# Substitutions in a minibinder against a GAD-related protein

The target is a GAD-related domain-containing protein from Eubacteriales.

Target sequence: MNTVALQDFQSYAKVNDNVINKFKNKISKTLLKIWQNYGLGTFMNGYIKVINPDDYQSIIDNTYFPYKDAVPIFVTAFGDIITLESGEYISIMYFRYGKCELMLKDFDFF

Starting binder sequence: SKIDYSKFLDLTEEEKIEVGRIAIEILKKAGKISDEEAKEKLEKVKKNPDSPRGIVLEILADLFNEN

In silico complex, binder last:
């Protein structure tokens, strides 16, 4: 895991064990390390926020219709909700533009 | 379903450009782009303030990549 993006992380809470146990088989190893080593908080000058999935699941259930099992993991300062799907695929809902895009290991980023 | 997304983010054009600048510096510090590539990306961000999303997605993809 390249931690350059996390150098300015500001934590506001630990992820409690109940949340970890609930989601550990639904999220990637990378997110689990972020939860364990950093917690809930912000990085990239506050533009990305690591959130508790339980706080955002209802929004995903009501608006994120392409993918049933998406786990919301981050929110952005642009108004986007970022999800993990099947524990390894990253998707982004461009909430402000009313779009949803699968951004899994997009070839543009490899 | 009660979260007011209209209050979630209200970035000015200048703030969007600054997001892009920070993201480009992170990619450069991580060794993912050269100084010249960073310069090109920054000019693109200045012309289209919504383009920083792509750069942020590069950072998130790199963070989750276990290469």
């Amino acid at each position: 895991m390249n931690t350059v993006a996390l150098q300015d992380f500001q934590s506001y809470a630990k992820v409690n064990d109940n949340v970890i146990n609930k989601f550990k088989n639904k999220i990637s190893k990378t997110l689990l390390k972020i939860w364990q080593n950093y917690g809930l908080g912000t990085f990239m000058n506050g533009y990305i926020k690591v959130i508790n999935p339980d706080d955002y699941q209802s929004i995903i259930d009501n608006t994120y219709f392409p993918y049933k099992d998406a786990v919301p993991i981050f929110v952005t300062a642009f108004g986007d909700i970022i999800t993990l799907e099947s524990g390894e695929y990253i998707s982004i809902m461009y909430f402000r533009y009313g779009k949803c895009e699968l951004m899994l290991k997009d070839f543009d980023f490899f | 379903s009660k979260i007011d997304y209209s209050k979630f983010l209200d970035l000015t054009e200048e703030e969007k450009i600054e997001v892009g600048r920070i993201a480009i510096e992170i990619l450069k510090k991580a060794g993912k782009i050269s100084d010249e590539e960073a310069k090109e990306k920054l000019e693109k961000v200045k012309k289209n303030p919504d383009s920083p999303r792509g750069i942020v997605l590069e950072i998130l993809a790199d963070l989750f990549n276990e290469n």

All structures and binding effects here are computed predictions that only experiments could confirm.

## 1. L9I/I59R

Problem: Should I worry that L9I/I59R might wreck binding?

Solution: Yes, binding is predicted to worsen greatly. In the starting design, which is the first parent, binder loop residue Leu9 rests on target Ala77, and Ile59 in helix 3 rests on target Met44. The variant cannot be placed reliably. A charged arginine beside nonpolar Met44 is a plausible cause, but this step does not separate the substitutions.

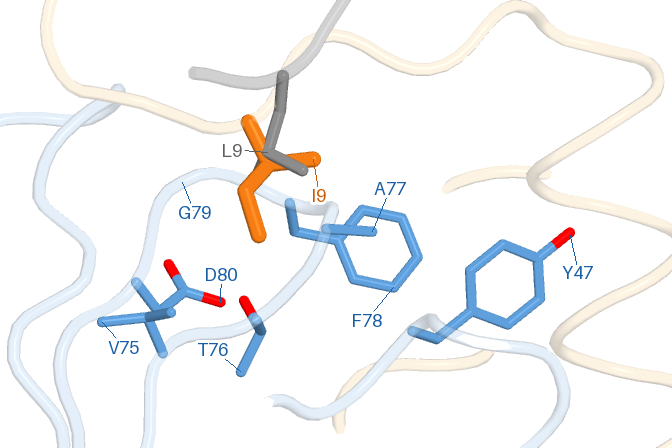
L9I laid onto the parent's pose near target Ala77 and Phe78, with the old side chain gray, the new one orange and target residues blue. Dashes in these pictures mark polar contacts in a single prediction; the discussion ignores those that don't recur across predictions.

## 2. K29N

Problem: Is the K29N variant a weaker or stronger partner for the target?

Solution: Weaker, the prediction suggests. Binder Lys29 in helix 1 lies against target Val4, probably using the hydrocarbon part of its long side chain. Short, polar asparagine may be unable to do the same, although the variant's pose is too uncertain to tell.

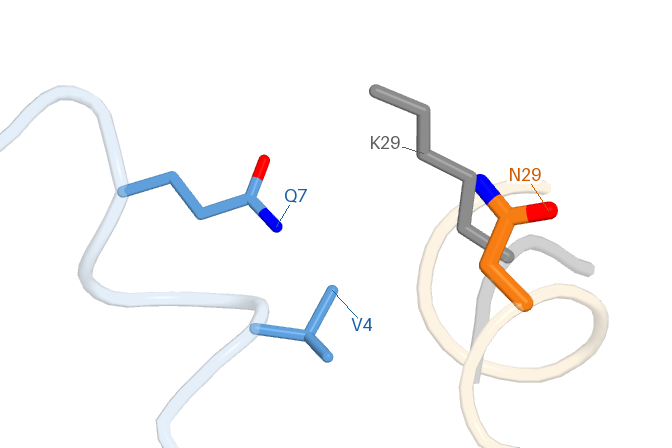
K29N beside target Val4 and Gln7.

## 3. F8L/L63K

Problem: Does F8L/L63K strengthen the binder's hold on the target?

Solution: No, predicted binding gets much weaker. In the parent, loop residue Phe8 touches target Val75 and Gly79, while Leu63 in helix 3 sits among target Met1, Leu6 and Ile34. No dependable pose emerges for the variant. Lysine's charge probably suits that oily patch poorly, though losing the aromatic ring could also contribute.

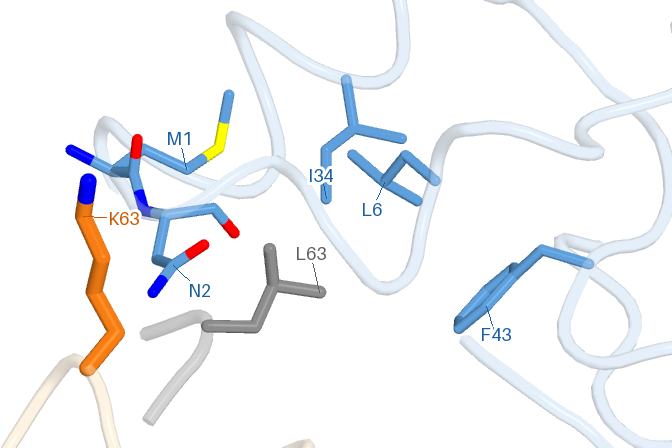
L63K laid onto the parent's pose near target Met1, Leu6 and Ile34.

## 4. F8Y/L60Y

Problem: Is the F8Y/L60Y variant a poorer binder than the parent?

Solution: Yes, it is predicted to be poorer. Binder Phe8, near target Val75 and Gly79, only gains a hydroxyl. Binder Leu60 in helix 3, which nestles against target Phe43 and Phe74, becomes both bulkier and more polar. Crowding there is a reasonable guess, but the new contacts are unresolved and either substitution could be responsible.

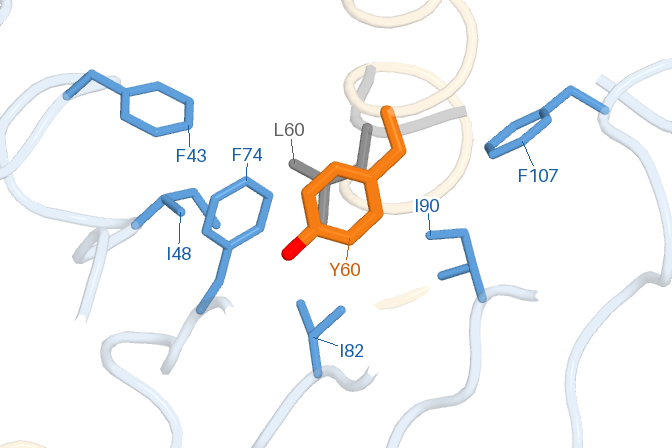
L60Y among target Phe43, Phe74 and Ile82.

## 5. I22R/L57F

Problem: Is there reason to fear that I22R/L57F harms binding?

Solution: Yes, binding is expected to worsen. The parent's Ile22 in helix 1 meets target Asn45, and its Leu57 in helix 3 meets target Ile92 and Met103. One aliphatic side chain gives way to a charge and the other to a rigid ring. Without a trustworthy pose, the contacts cannot say which matters.

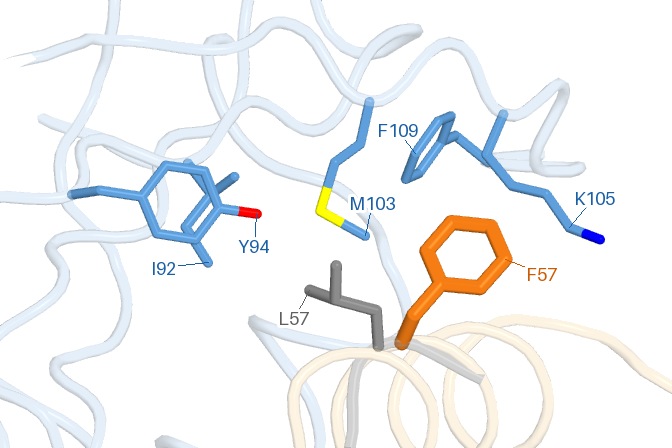
L57F near target Ile92, Tyr94 and Met103.

## 6. L11Y/L60Q

Problem: Does L11Y/L60Q make a weaker or stronger partner?

Solution: Far weaker, by prediction. The parent's loop residue Leu11 covers target Ala77 and Phe78, and its Leu60 contacts target Phe43 and Phe74. Where the variant sits is unclear. Both variants with a polar group at position 60 lose ground, suggesting that this aromatic patch prefers a nonpolar partner, although each carries a second substitution.

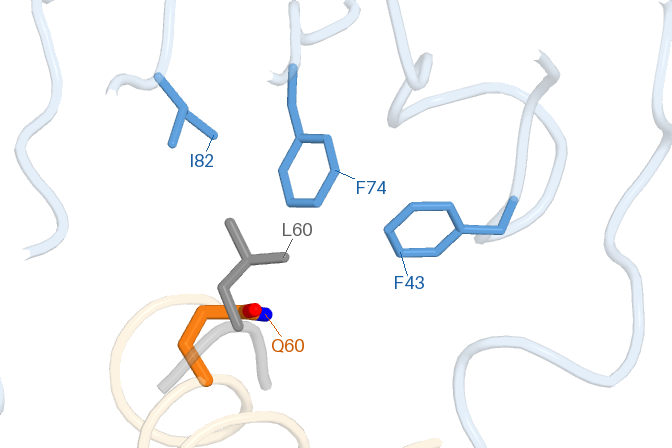
L60Q laid onto the parent's pose near target Phe43, Phe74 and Ile82.

## 7. F64L

Problem: Does F64L tighten the binder's grip on the target?

Solution: Yes, it strengthens predicted binding, and the variant becomes the parent. Binder Phe64 in helix 3 touches target Ser28, Thr30, Leu31, Phe74, Leu84 and Ile90. Leucine keeps Leu31, Phe74 and Ile90, and its backbone hydrogen-bonds to Thr30.

Elsewhere, binder Ile26 leaves target Val4, and binder Arg53 and Asp62 lose hydrogen bonds to the target's Phe78 backbone and Asn2, respectively. The smaller hydrophobic side chain may fit comfortably enough to outweigh these losses.

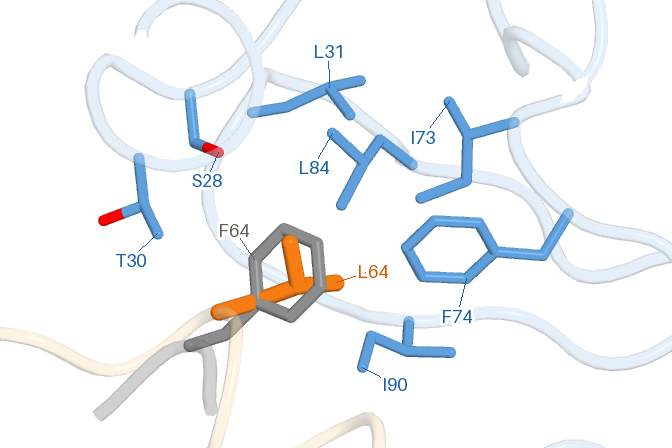
F64L among target Thr30, Leu31, Phe74 and Ile90.

## 8. K16Y/N67H

Problem: Does the K16Y/N67H variant bind more poorly than the parent?

Solution: Yes, it is modelled as a poorer binder. Binder position 16 in helix 1 touches target Phe78 as either lysine or tyrosine, and the binder's last residue makes no lasting target contact as asparagine or histidine. The contacts leave this loss unexplained.

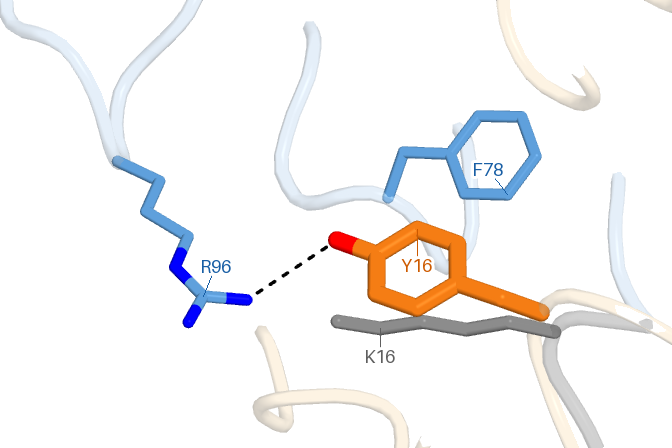
K16Y near target Phe78 and Arg96.

## 9. R53I/N65Y

Problem: Should I be concerned that R53I/N65Y might damage binding?

Solution: Yes, binding is predicted to suffer. Binder Arg53 in helix 3 lies against target Phe78 and Tyr94 and forms a salt bridge with Asp80. Isoleucine keeps both aromatic neighbours and adds target Ile92, but cannot pair with the acid.

In the binder's tail, Tyr65 trades Asn65's hydrogen bond to the target's Phe107 backbone for packing on Glu88 and Ile90 and hydrogen bonds to their backbones. Binder Leu64 also reaches target Ile73. The lost salt bridge may outweigh these gains, though neither substitution is tested alone.

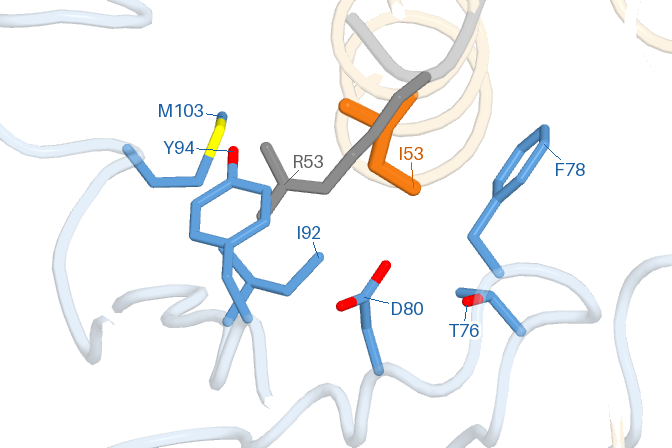
R53I near target Phe78, Asp80, Ile92 and Tyr94.

## 10. A30N

Problem: Is the A30N variant a weaker or stronger partner?

Solution: Weaker, according to the computation. Like Ala30 in binder helix 1, asparagine touches target Val4, and it adds a hydrogen bond to target Asn2. Binder Lys29 also gains contact with Val4, and the backbone of binder Glu15 hydrogen-bonds to target Tyr47. These gains do not explain the decline, though stripping water from the amide may cost more than its bond repays.

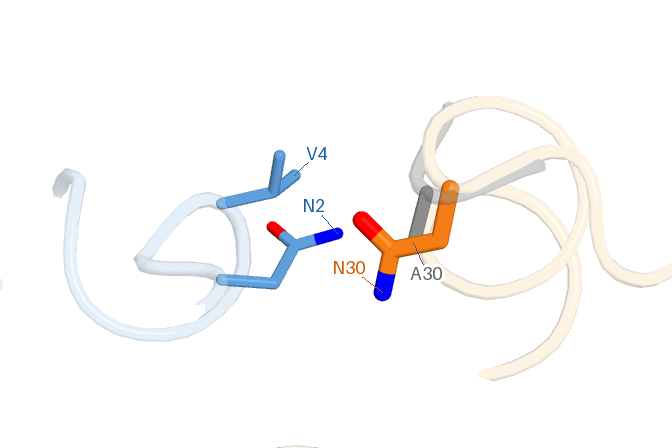
A30N beside target Asn2 and Val4.

## 11. G20A

Problem: Does G20A strengthen the hold on the target?

Solution: No, computed binding gets weaker. Neither glycine nor alanine at this site in binder helix 1 touches the target consistently. Any effect is presumably indirect, perhaps through the added methyl group disturbing the binder's own packing.

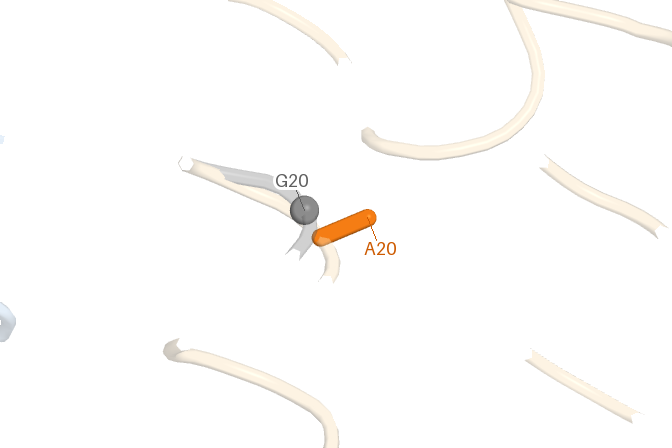
G20A, with no target residue close enough to be drawn.

## 12. E66Q

Problem: Is the E66Q variant a poorer binder than the parent?

Solution: No, it is predicted to be about equivalent, and the parent is kept. Glu66 in the binder's tail leans on target Thr30. Glutamine touches target Met1 and Asn2, hydrogen-bonds to the Asn2 backbone and uses its own backbone to bond to Thr30. Binder Leu64 picks up target Ile73. The tail may simply have several comparable arrangements.

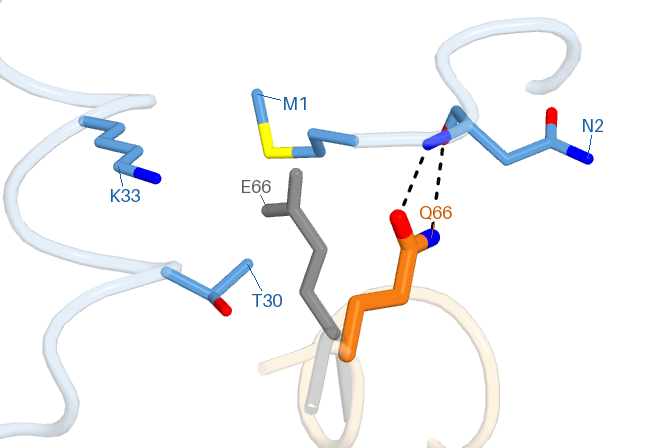
E66Q near target Met1, Asn2 and Thr30.

## 13. I59V

Problem: Should I worry that I59V might spoil binding?

Solution: No, it is expected to enhance binding, and it joins F64L in the parent. Valine in binder helix 3 keeps isoleucine's contact with target Met44. Binder Ile22 now reaches Met44 too, while binder Val56 leaves target Ile48. The side chain's shape may influence how both helices settle around the methionine.

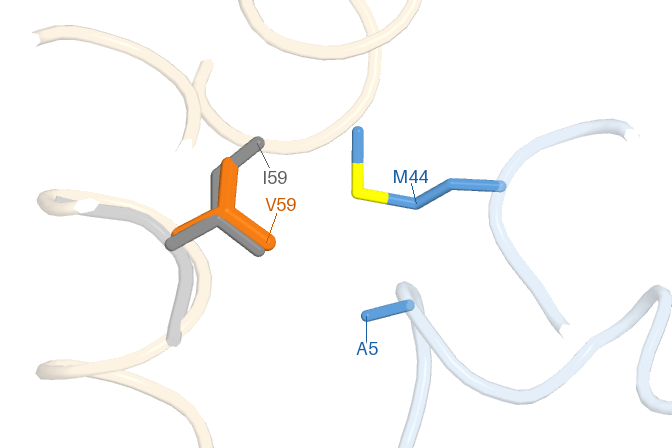
I59V beside target Ala5 and Met44.

## 14. F8L

Problem: Does F8L alone make a weaker or stronger partner?

Solution: Apparently neither, as predicted binding is about level, so the parent stays. Binder Phe8 now contacts target Thr76, Ala77, Gly79 and Phe95, whereas leucine only grazes Gly79. The binder shifts, and its Glu66 loses contact with target Lys29. The ring seems dispensable here, which points toward L63K as the trouble in step 3, albeit on a different parent.

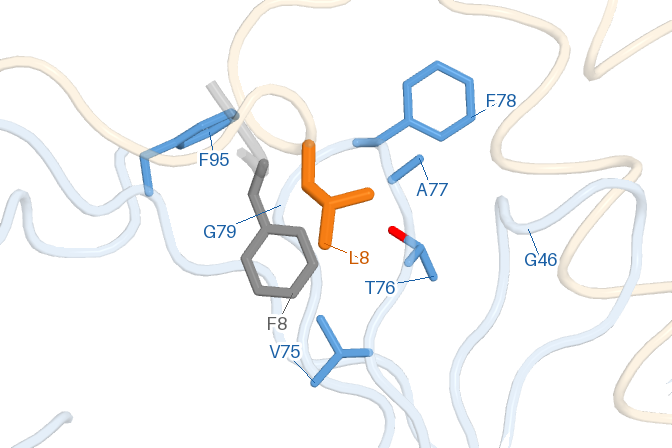
F8L near target Thr76, Ala77, Gly79 and Phe95.

## 15. L63Y

Problem: Does L63Y help the binder hold onto the target?

Solution: No, modelled binding gets far weaker. Binder Leu63 fits against target Leu6, Ile34 and Phe43, and the tyrosine variant finds no convincing placement. Together with step 3, this suggests a snug nonpolar site that accepts neither a charge nor a large ring with a polar tip.

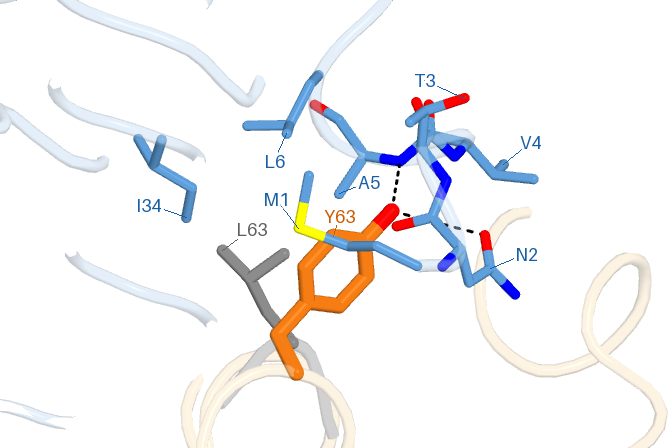
L63Y near target Met1, Leu6 and Ile34.

## 16. P52M/V59L

Problem: Is the P52M/V59L variant a poorer binder than the parent?

Solution: No, it is predicted to be far better, and it becomes the parent. Both helix 3 positions keep their target partners, Phe78 for residue 52 and Met44 for residue 59. Binder Ile3 and Tyr5 gain contact with target Ala77, and Tyr5 also with Thr76. Binder Leu11 leaves Ala77, and binder Lys16 leaves Phe78.

Flexible methionine may cover the aromatic ring better than proline, while leucine reaches farther than valine and favors a helix more. Neither substitution can be credited alone.

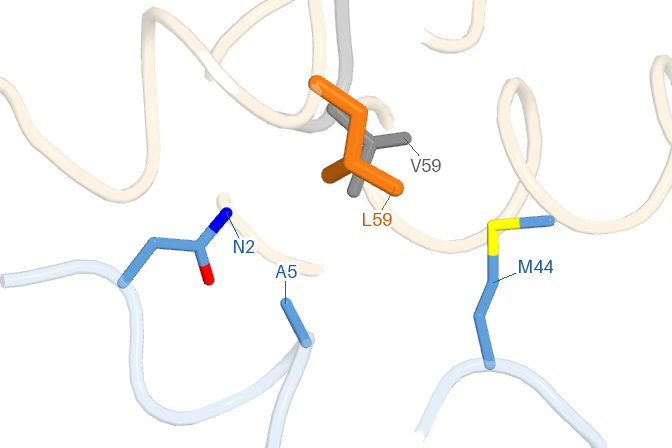
V59L beside target Asn2, Ala5 and Met44.

## 17. F8L/L9P

Problem: Is there cause to worry that F8L/L9P hurts binding?

Solution: Yes, binding is predicted to worsen. The parent's Phe8 touches target Phe78, Gly79 and Phe95, and its Leu9 rests on target Ala77 with a hydrogen bond between their backbones. Leu8 and Pro9 make only backbone hydrogen bonds to target Arg96. Binder Ile3 loses target Gly46, Tyr47 and Ala77, though binder Ala23 gains target Met44.

Proline lacks a backbone NH and restricts loop shape, making it the likelier cause, especially as F8L is tolerated on the previous parent.

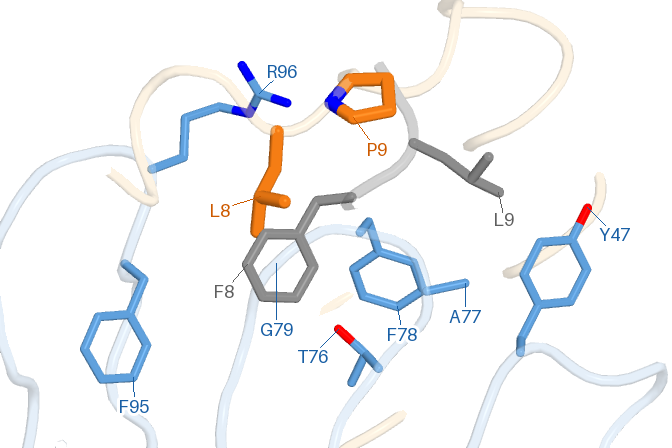
F8L/L9P near target Ala77, Phe78, Phe95 and Arg96.

## 18. L59A

Problem: Is the L59A variant a weaker or stronger partner?

Solution: Much weaker, the prediction indicates. Binder Leu59 sits against target Met44, which alanine scarcely reaches. Binder Tyr5 also loses target Val75 and its hydrogen bonds to the Tyr47 and Ile48 backbones. New contacts from binder Leu11, Lys16 and Lys29 to target Tyr47, Phe78 and Val4, respectively, do not compensate. Covering Met44 seems to take more than a methyl group.

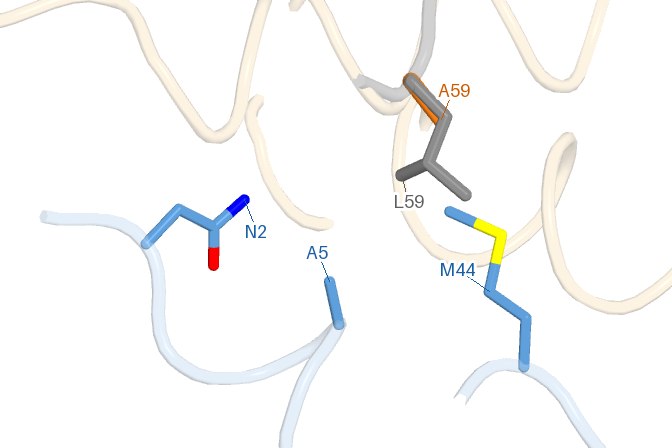
L59A beside target Asn2, Ala5 and Met44.

## What the target wants

The best design in the series comes from step 16. It differs from the start by P52M/I59L/F64L, has a confidently modelled interface and is predicted to bind far better.

Final binder sequence: SKIDYSKFLDLTEEEKIEVGRIAIEILKKAGKISDEEAKEKLEKVKKNPDSMRGIVLELLADLLNEN

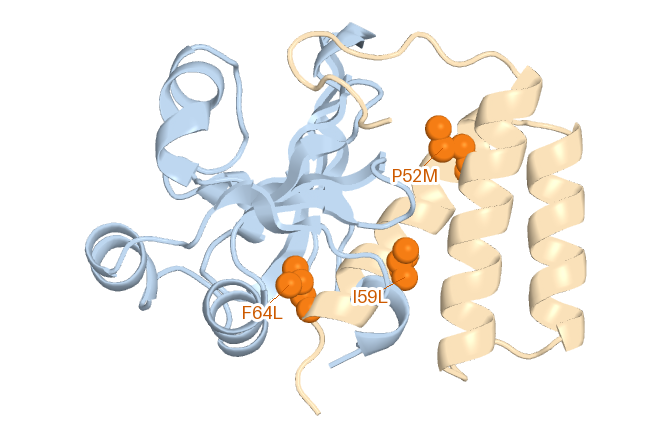
The whole final complex, with the target pale blue, the binder pale orange and the side chains that differ from the start as orange spheres.

The predictions favor a helix 3 face of medium-sized nonpolar side chains: Leu59 on target Met44, Leu60 on target Phe43, Phe74 and Ile82, Leu63 on target Leu6, Ile34 and Phe43, and Leu64 on target Leu31, Phe74 and Ile90. Nearby, binder Met52 and Arg53 cover target Phe78, with the arginine pairing with target Asp80. Helix 1 lies along target Val4, Met44 and Tyr47, while Tyr5 and Leu9 in the binder's opening loop hydrogen-bond to the target's backbone. Binder positions 8 and 66 show some tolerance.

Single substitutions argue against alanine at binder position 59, tyrosine at 63, phenylalanine at 64, asparagine at 29 or 30, and alanine at 20. With less certainty, paired substitutions argue against charged or polar groups on the leucine face, proline at 9 and removal of the Arg53 salt bridge. Overall, the predictions favor nonpolar side chains of fitting size and shape over extra contacts at the edge of the interface.